# A minibinder on the helical face of a SEL1-like repeat protein

The binder covers a mostly helical surface, rich in arginine and dotted with aromatic side chains, on a SEL1-like repeat protein from Neisseria bacilliformis. The structures and outcomes described here are computed predictions, with no laboratory measurement behind them.

Target sequence, possibly a single domain of the protein: MNANEETYFTTWSAFDSGRHRSAFRLAARGAGTDNIPCCGLLGFFYDTGYGTRRDAAKALMWYKKEWRFAPRGGLCCNIASLLAAQGNARQAVYRWRLAVRRFQDGDAALELADFFTATPPAAARRNPPPHLVCRRLRPHHRSRARNSRTPVGTEPIKDNP

Starting binder: MSLFEKIKENFKEMKKVELELLKEGLPKKAKELEELRNDFEEEFEFYEETAKKRGFSEELQENLKKEYEDFKEEAQEILKEAKEELK

This is the structural model for those sequences.
Amino acid sequence: MNANEETYFTTWSAFDSGRHRSAFRLAARGAGTDNIPCCGLLGFFYDTGYGTRRDAAKALMWYKKEWRFAPRGGLCCNIASLLAAQGNARQAVYRWRLAVRRFQDGDAALELADFFTATPPAAARRNPPPHLVCRRLRPHHRSRARNSRTPVGTEPIKDNP
Amino acid sequence: MSLFEKIKENFKEMKKVELELLKEGLPKKAKELEELRNDFEEEFEFYEETAKKRGFSEELQENLKKEYEDFKEEAQEILKEAKEELK
């Protein structure tokens, strides 16, 4: 396991143990050295306020950095929710559509439907980054997001193949 | 024409379309198109800078191509909506 992967897993371990300030500092260190998965984690921590004061602008910046190198559906949803909260409705719809079209993200479809029906947005819902960053082999200790009905508050259960 | 040059030409054409929408009395649609273009220009500048500094990997090229195609589709949706409003 390389140093970037080790930092990412250590950050998640700290977060899962409730050590949110430590997790934030580890993610910030990793993001500062171009650990791309840590960029998404740092965005998630700024977005939710875990271990730091919430900062939507920084959250968006760090999510976009991960997007450019490793796009995924949960990232689209998180970006869309931030854009919607800023009043950027067209860009939010665009990002939700991307999540549906390119990643078959069922949560994005629900969020988009809520947005169009003038229901108060589910903007509080955020998709944590996956605990596994390598996808060359079957993840050995990955939680099955869709099949797990015992959610831990930080487990990604949003994969909807 | 390179992918970077093609995208830059598209930005020039979109700016002309944005002005046409303003002339047609559709300032909200012109603003939606401008904001979409500005967001993608930010992404495009990042890809351009990264290619200059680190090289333009096949994976990064594919990501830009996909994002460009999605950007064009959304721009076309805005234009379809503008056309309906002129009816």

One part of the target surface runs from K64 to P71 and includes W67, R68 and F69. Another surrounds Y94 and L98, with R90, R95, R97, R101 and R102 nearby. The binder meets both with its helices 2 and 3. Each trial makes one or more swaps in the parent sequence, meaning the best design so far, and is compared with it.

## Acidic and aromatic side chains of helices 2 and 3

Trial 1 makes the swaps E42W+E74V, and this form is predicted to perform far worse than the parent sequence. In the parent, E42 on helix 2 forms a salt bridge with target K64, while E74 on helix 3 pairs with target R90 and R97 and lies against Y94. The variant cannot be placed reliably on the target. Neither tryptophan nor valine can balance a positive charge, a likely cause, though the two effects cannot be separated.

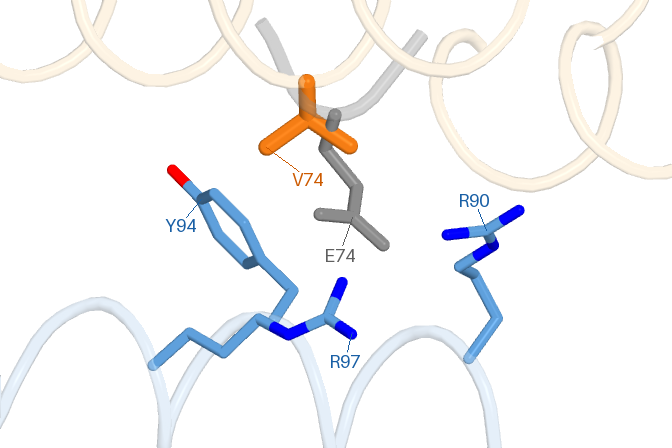
E74V near target R90, Y94 and R97, with the old side chain in gray, the new one in orange and target residues in blue. These views use one predicted model apiece and draw its polar contacts as dashes; a bond that most other predictions lack is treated as absent in the text.

Trial 2, F46E+D70K, is computed to fall far short of the parent sequence. F46 on helix 2 rests against target R68 and F69. D70 on helix 3 touches target Y94 and L98 and forms salt bridges with R101 and R102. No dependable complex emerges after the swaps. Removing an aromatic ring and putting lysine beside arginines could each be responsible.

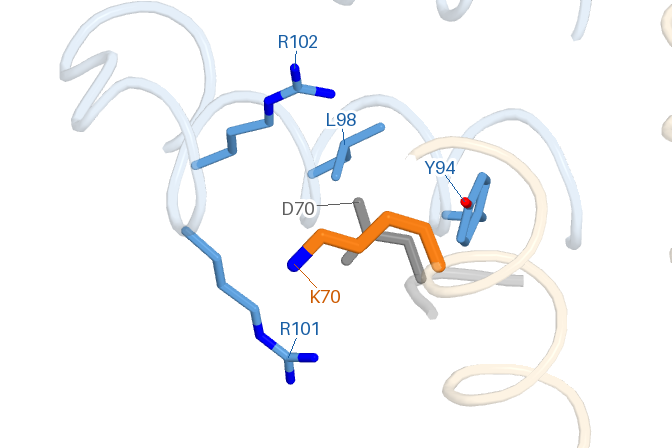
D70K with target Y94, L98, R101 and R102.

## The margins of the interface

Trial 3 gives E35D+K66R, a variant predicted to bind more strongly than the parent sequence. Position 35 on helix 2 only grazes target N88 and Q91, with either acid. Position 66 on helix 3 lies against target R102 before and after, despite their shared positive charge. Arginines can stack their flat ends together, but these unchanged contacts do not explain the gain. Both swaps are carried forward.

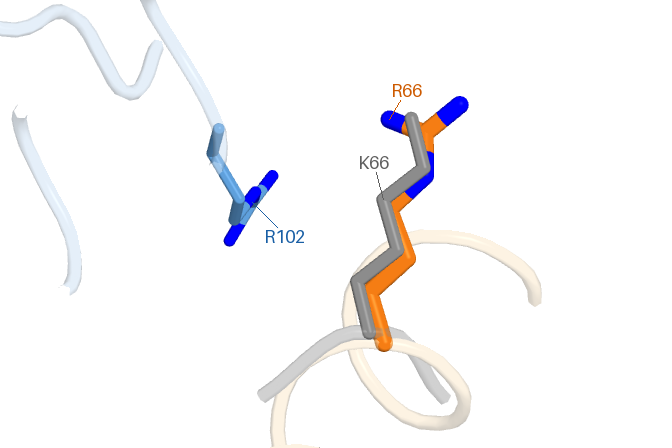
K66R beside target R102.

In trial 4, the R54M+L60V form performs worse than the parent sequence in the prediction. In this parent, R54 on helix 2 makes only slight contact with target D34, as does L60 on helix 3 with target R68. The variant's placement is uncertain. Losing a positive charge near D34 or shortening the leucine may matter, but such light contacts are weak evidence.

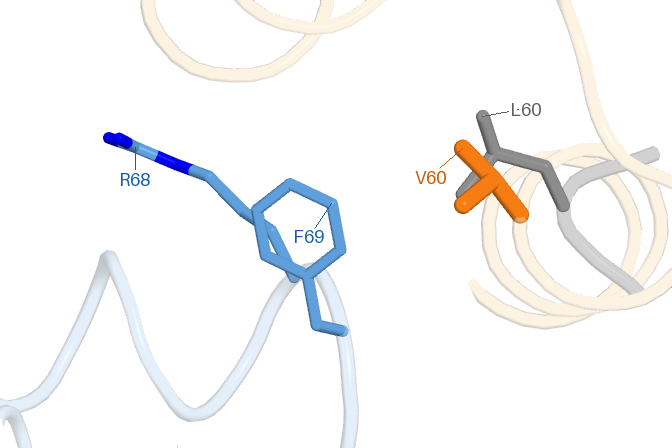
L60V near target R68 and F69.

## Helix 3 and more distant positions

Trial 5, E67S+F71V+E74K, is predicted to underperform the parent sequence by a wide margin. All three positions are on helix 3: E67 hydrogen-bonds to target W67, F71 brushes target Y94, and E74 pairs with target R90 and R97. The variant has no convincing bound arrangement. Lysine at 74 would face positive charges, although the smaller side chains at 67 and 71 may also contribute.

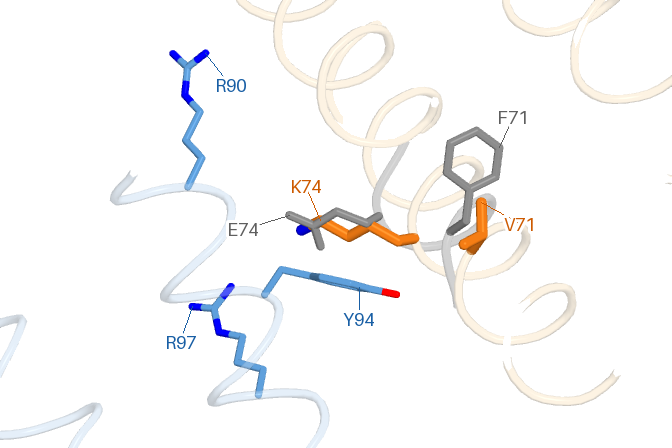
E74K and F71V with target R90, Y94 and R97.

The K12E+E45N+E59T variant of trial 6 is expected to be a stronger binder than the parent sequence. Positions 12 on helix 1 and 45 on helix 2 have no lasting contact with the target in either design, and 59 on helix 3 still just skims target F69. Elsewhere, binder N63 now settles against target P71. A small adjustment in fit is possible, but no single swap can be credited. All three join the parent.

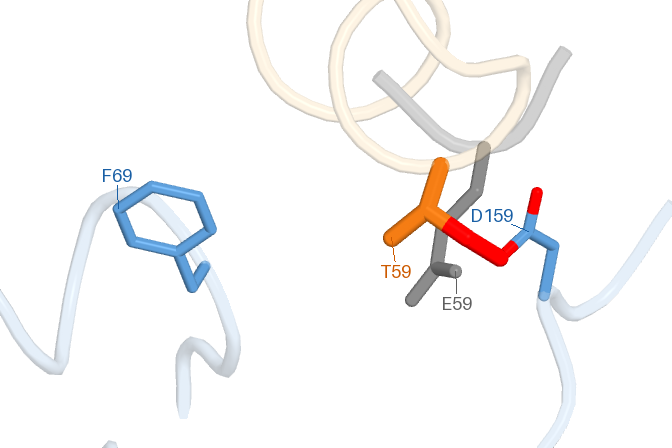
E59T with target F69 and D159.

Trial 7 introduces K29E+E67V, and the modelled performance is far below that of the parent sequence. K29 on helix 2 sits near the like charge of target R90, and E67 here lightly touches target W67. Glutamate at 29 looks complementary, yet the variant finds no reliable position. Valine at 67 cannot hydrogen-bond through its side chain and suits helices poorly, so it could be masking any benefit.

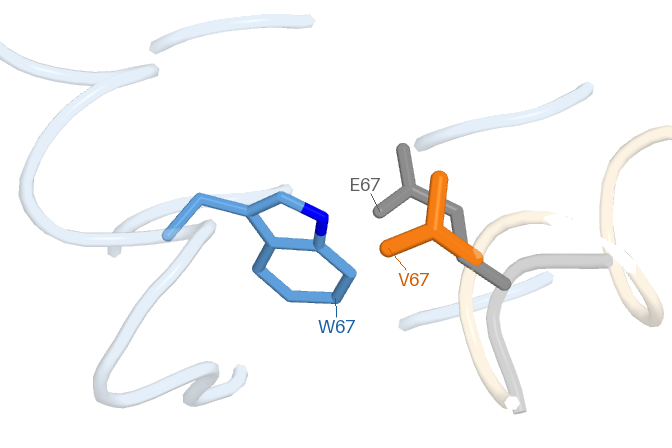
E67V beside target W67.

Trial 8, D70L alone, stands far behind the parent sequence in the prediction. The aspartate touches target L98 and pairs with R101 and R102. Leucine gives up those salt bridges and nestles against target Y94, R97, L98 and R101, while binder E43 gains a salt bridge to target R95. The added contact apparently cannot replace negative charge at 70, a reading that also fits D70K.

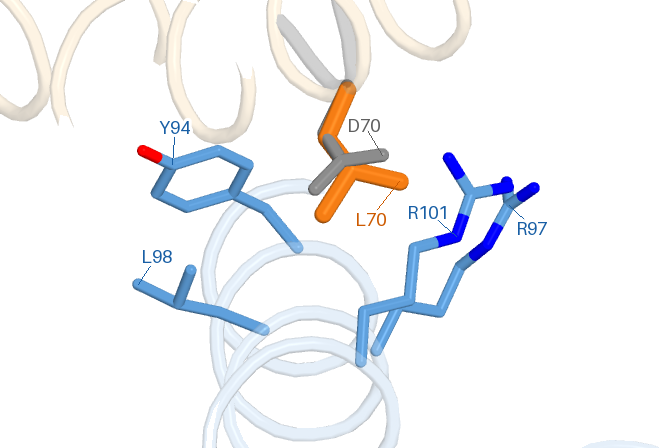
D70L with target Y94, R97, L98 and R101, the old binder overlaid on the new pose.

## Helix 2 opposite R68 and Y94

The E43D variant of trial 9 is predicted to bind far more strongly than the parent sequence. Both glutamate and aspartate at this helix 2 position lie against target R68 and form a salt bridge with it, so the contacts alone do not account for the gain. Aspartate is one carbon shorter and may hold the charge at a better distance with less flexibility. The swap is kept.

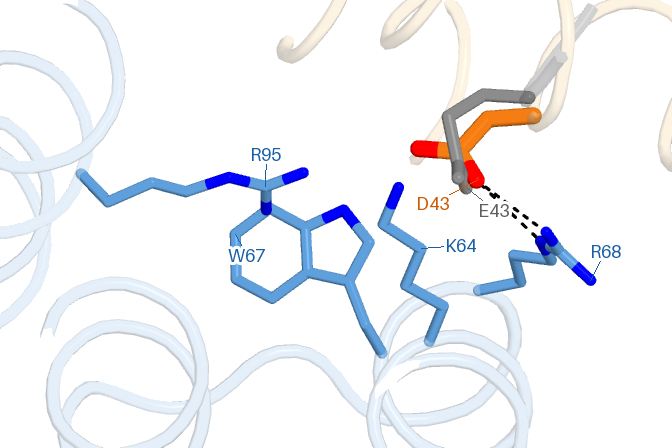
E43D with target K64, W67, R68 and R95.

In trial 10, the L36K+F46L+I78V form is computed to do far worse than the parent sequence. On helix 2, L36 fits against target Q91 and Y94, and F46 against target R68 and F69. On helix 3, I78 leans on target R90. The variant yields no trustworthy complex. Adding a positive charge and shrinking two nonpolar side chains plausibly spoils the fit, in unknown proportions.

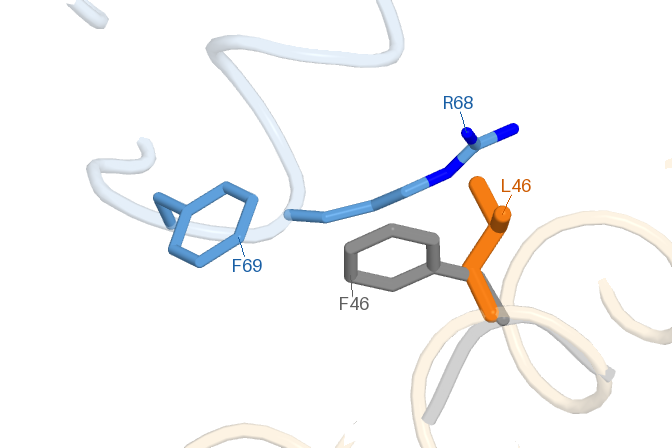
F46L near target R68 and F69, the variant overlaid on the earlier design's pose.

## Polar contacts with the Y94 helix and the 67–71 stretch

Trial 11, E74L, is predicted to trail the parent sequence badly. Leucine keeps the contact with target Y94 but loses the salt bridges to R90 and R97. The hydrogen bond from the backbone of binder F71 to target Y94 also disappears. Together with the valine and lysine variants, this suggests that position 74 needs its negative charge.

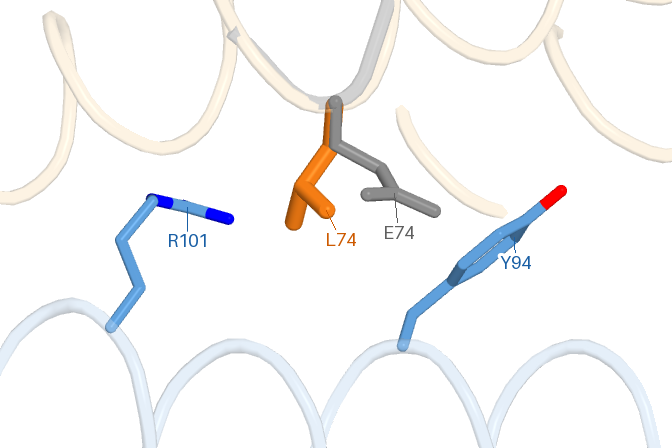
E74L with target Y94 and R101, the old binder overlaid on the new pose.

Trial 12 gives N63M+E67R+F71N, a much weaker predicted binder than the parent sequence. N63 on helix 3 hydrogen-bonds to the target backbone at R68 and F69 and touches P71, whereas methionine merely rests on F69. Arginine at 67 trades a hydrogen bond to target W67 for a place near positively charged R95. Asparagine at 71 hardly reaches target Y94, losing the backbone hydrogen bond. Binder L60 and I78 also part from target F69 and R90, respectively. The damage may well be shared among the swaps.

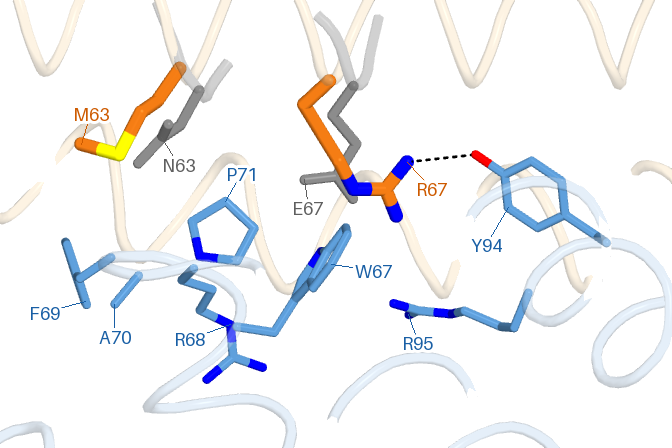
N63M and E67R with target W67, R68, F69, A70, P71, Y94 and R95.

In trial 13, the R54H+N63D form performs far worse than the parent sequence in the model. R54 forms a salt bridge with target D34 in this parent, and N63 bonds to the target backbone. Neither replacement keeps a stable contact. Binder Y47 also loses its hold on target R68, and binder L60 on target F69. Aspartate, like methionine, lacks asparagine's side-chain hydrogen-bond donor, which may matter alongside the lost arginine.

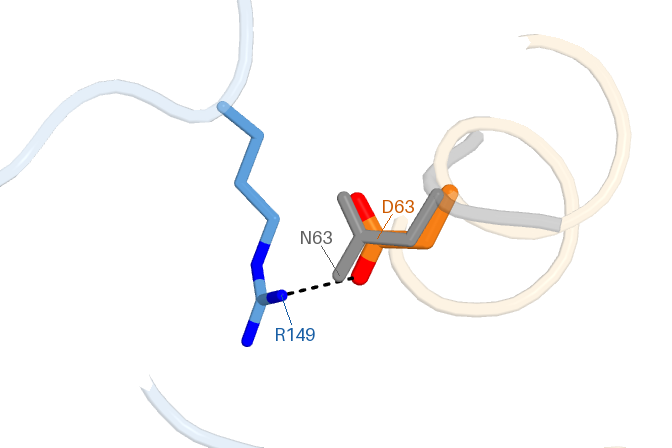
N63D with target R149, the old binder overlaid on the new pose.

## Helix 2 from R90 to F69

Trial 14, E32S, roughly matches the parent sequence in the prediction. The glutamate lies along target R90 and forms a salt bridge with it, while serine only grazes target R90 and Q91. Binder I78 also loses touch with that arginine. This salt bridge seems dispensable, perhaps because binder E74 and E81 also pair with R90. The parent keeps E32.

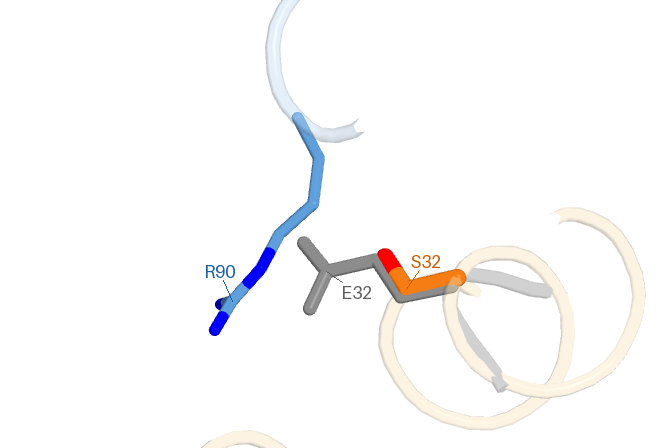
E32S beside target R90.

The L36Y variant of trial 15 is expected to bind far more weakly than the parent sequence. Tyrosine retains leucine's contacts with target Q91 and Y94, reaches R90 and hydrogen-bonds to its backbone. However, binder E67 and F71 lose their hydrogen bonds to target W67 and Y94, and binder D70 leaves target L98. The bulky ring may displace helix 3. With the lysine variant, this suggests a site suited to a compact nonpolar residue.

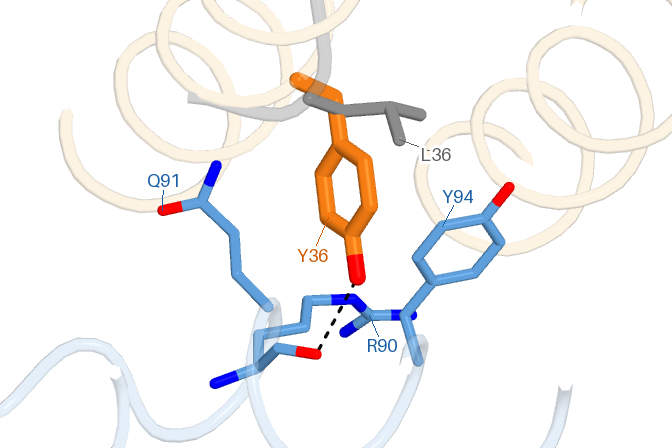
L36Y with target R90, Q91 and Y94.

In trial 16, the F46N form is predicted to perform far below the parent sequence. Phenylalanine spans target R68 and F69, but asparagine reaches only R68. Binder T50 picks up contact with target F69, apparently without compensating. A need for a large aromatic face would explain this and fit the glutamate and leucine variants.

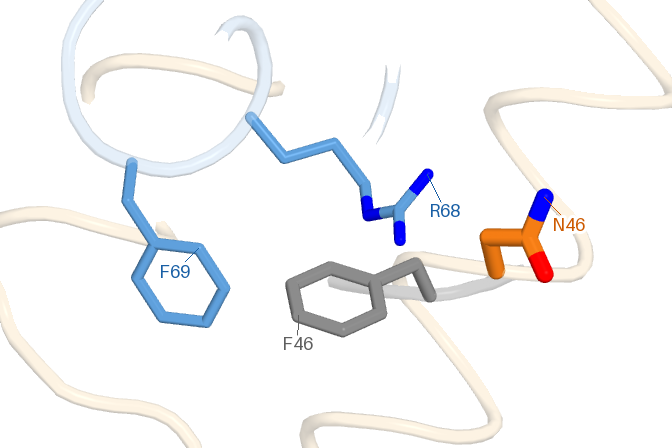
F46N with target R68 and F69.

## The resulting complex

The best design overall comes from trial 9 and carries K12E+E35D+E43D+E45N+E59T+K66R. It is predicted to be far better than the starting binder, with a confidently modelled interface.

Final binder: MSLFEKIKENFEEMKKVELELLKEGLPKKAKELEDLRNDFEEDFNFYEETAKKRGFSETLQENLKREYEDFKEEAQEILKEAKEELK

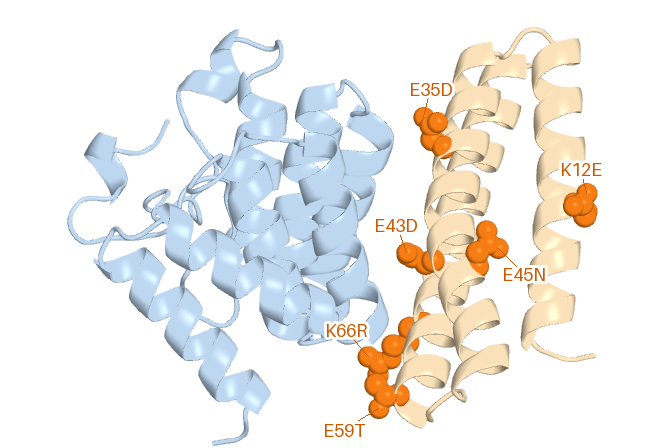
The whole final complex, with the target in pale blue, the binder in pale orange and side chains that differ from the start as orange spheres.

## What this target wants from a binder

The predictions favor well-placed acids: D70 facing target R101 and R102, E74 facing target R90 and R97, and aspartate rather than glutamate at 43, facing target R68. The acid at 32 appears optional. The favored nonpolar core has phenylalanine at 46 against target R68 and F69, and leucine at 36 against target Q91 and Y94.

The favored design also keeps binder E42, R54, L60, N63, E67, F71 and I78, though these are changed only in combinations and their individual importance is uncertain. The predictions argue against replacing the acids at 70 and 74 with nonpolar or positive residues, adding bulk at 36, or removing the ring at 46. A new contact is a poor guide when it comes at the cost of established salt bridges and hydrogen bonds.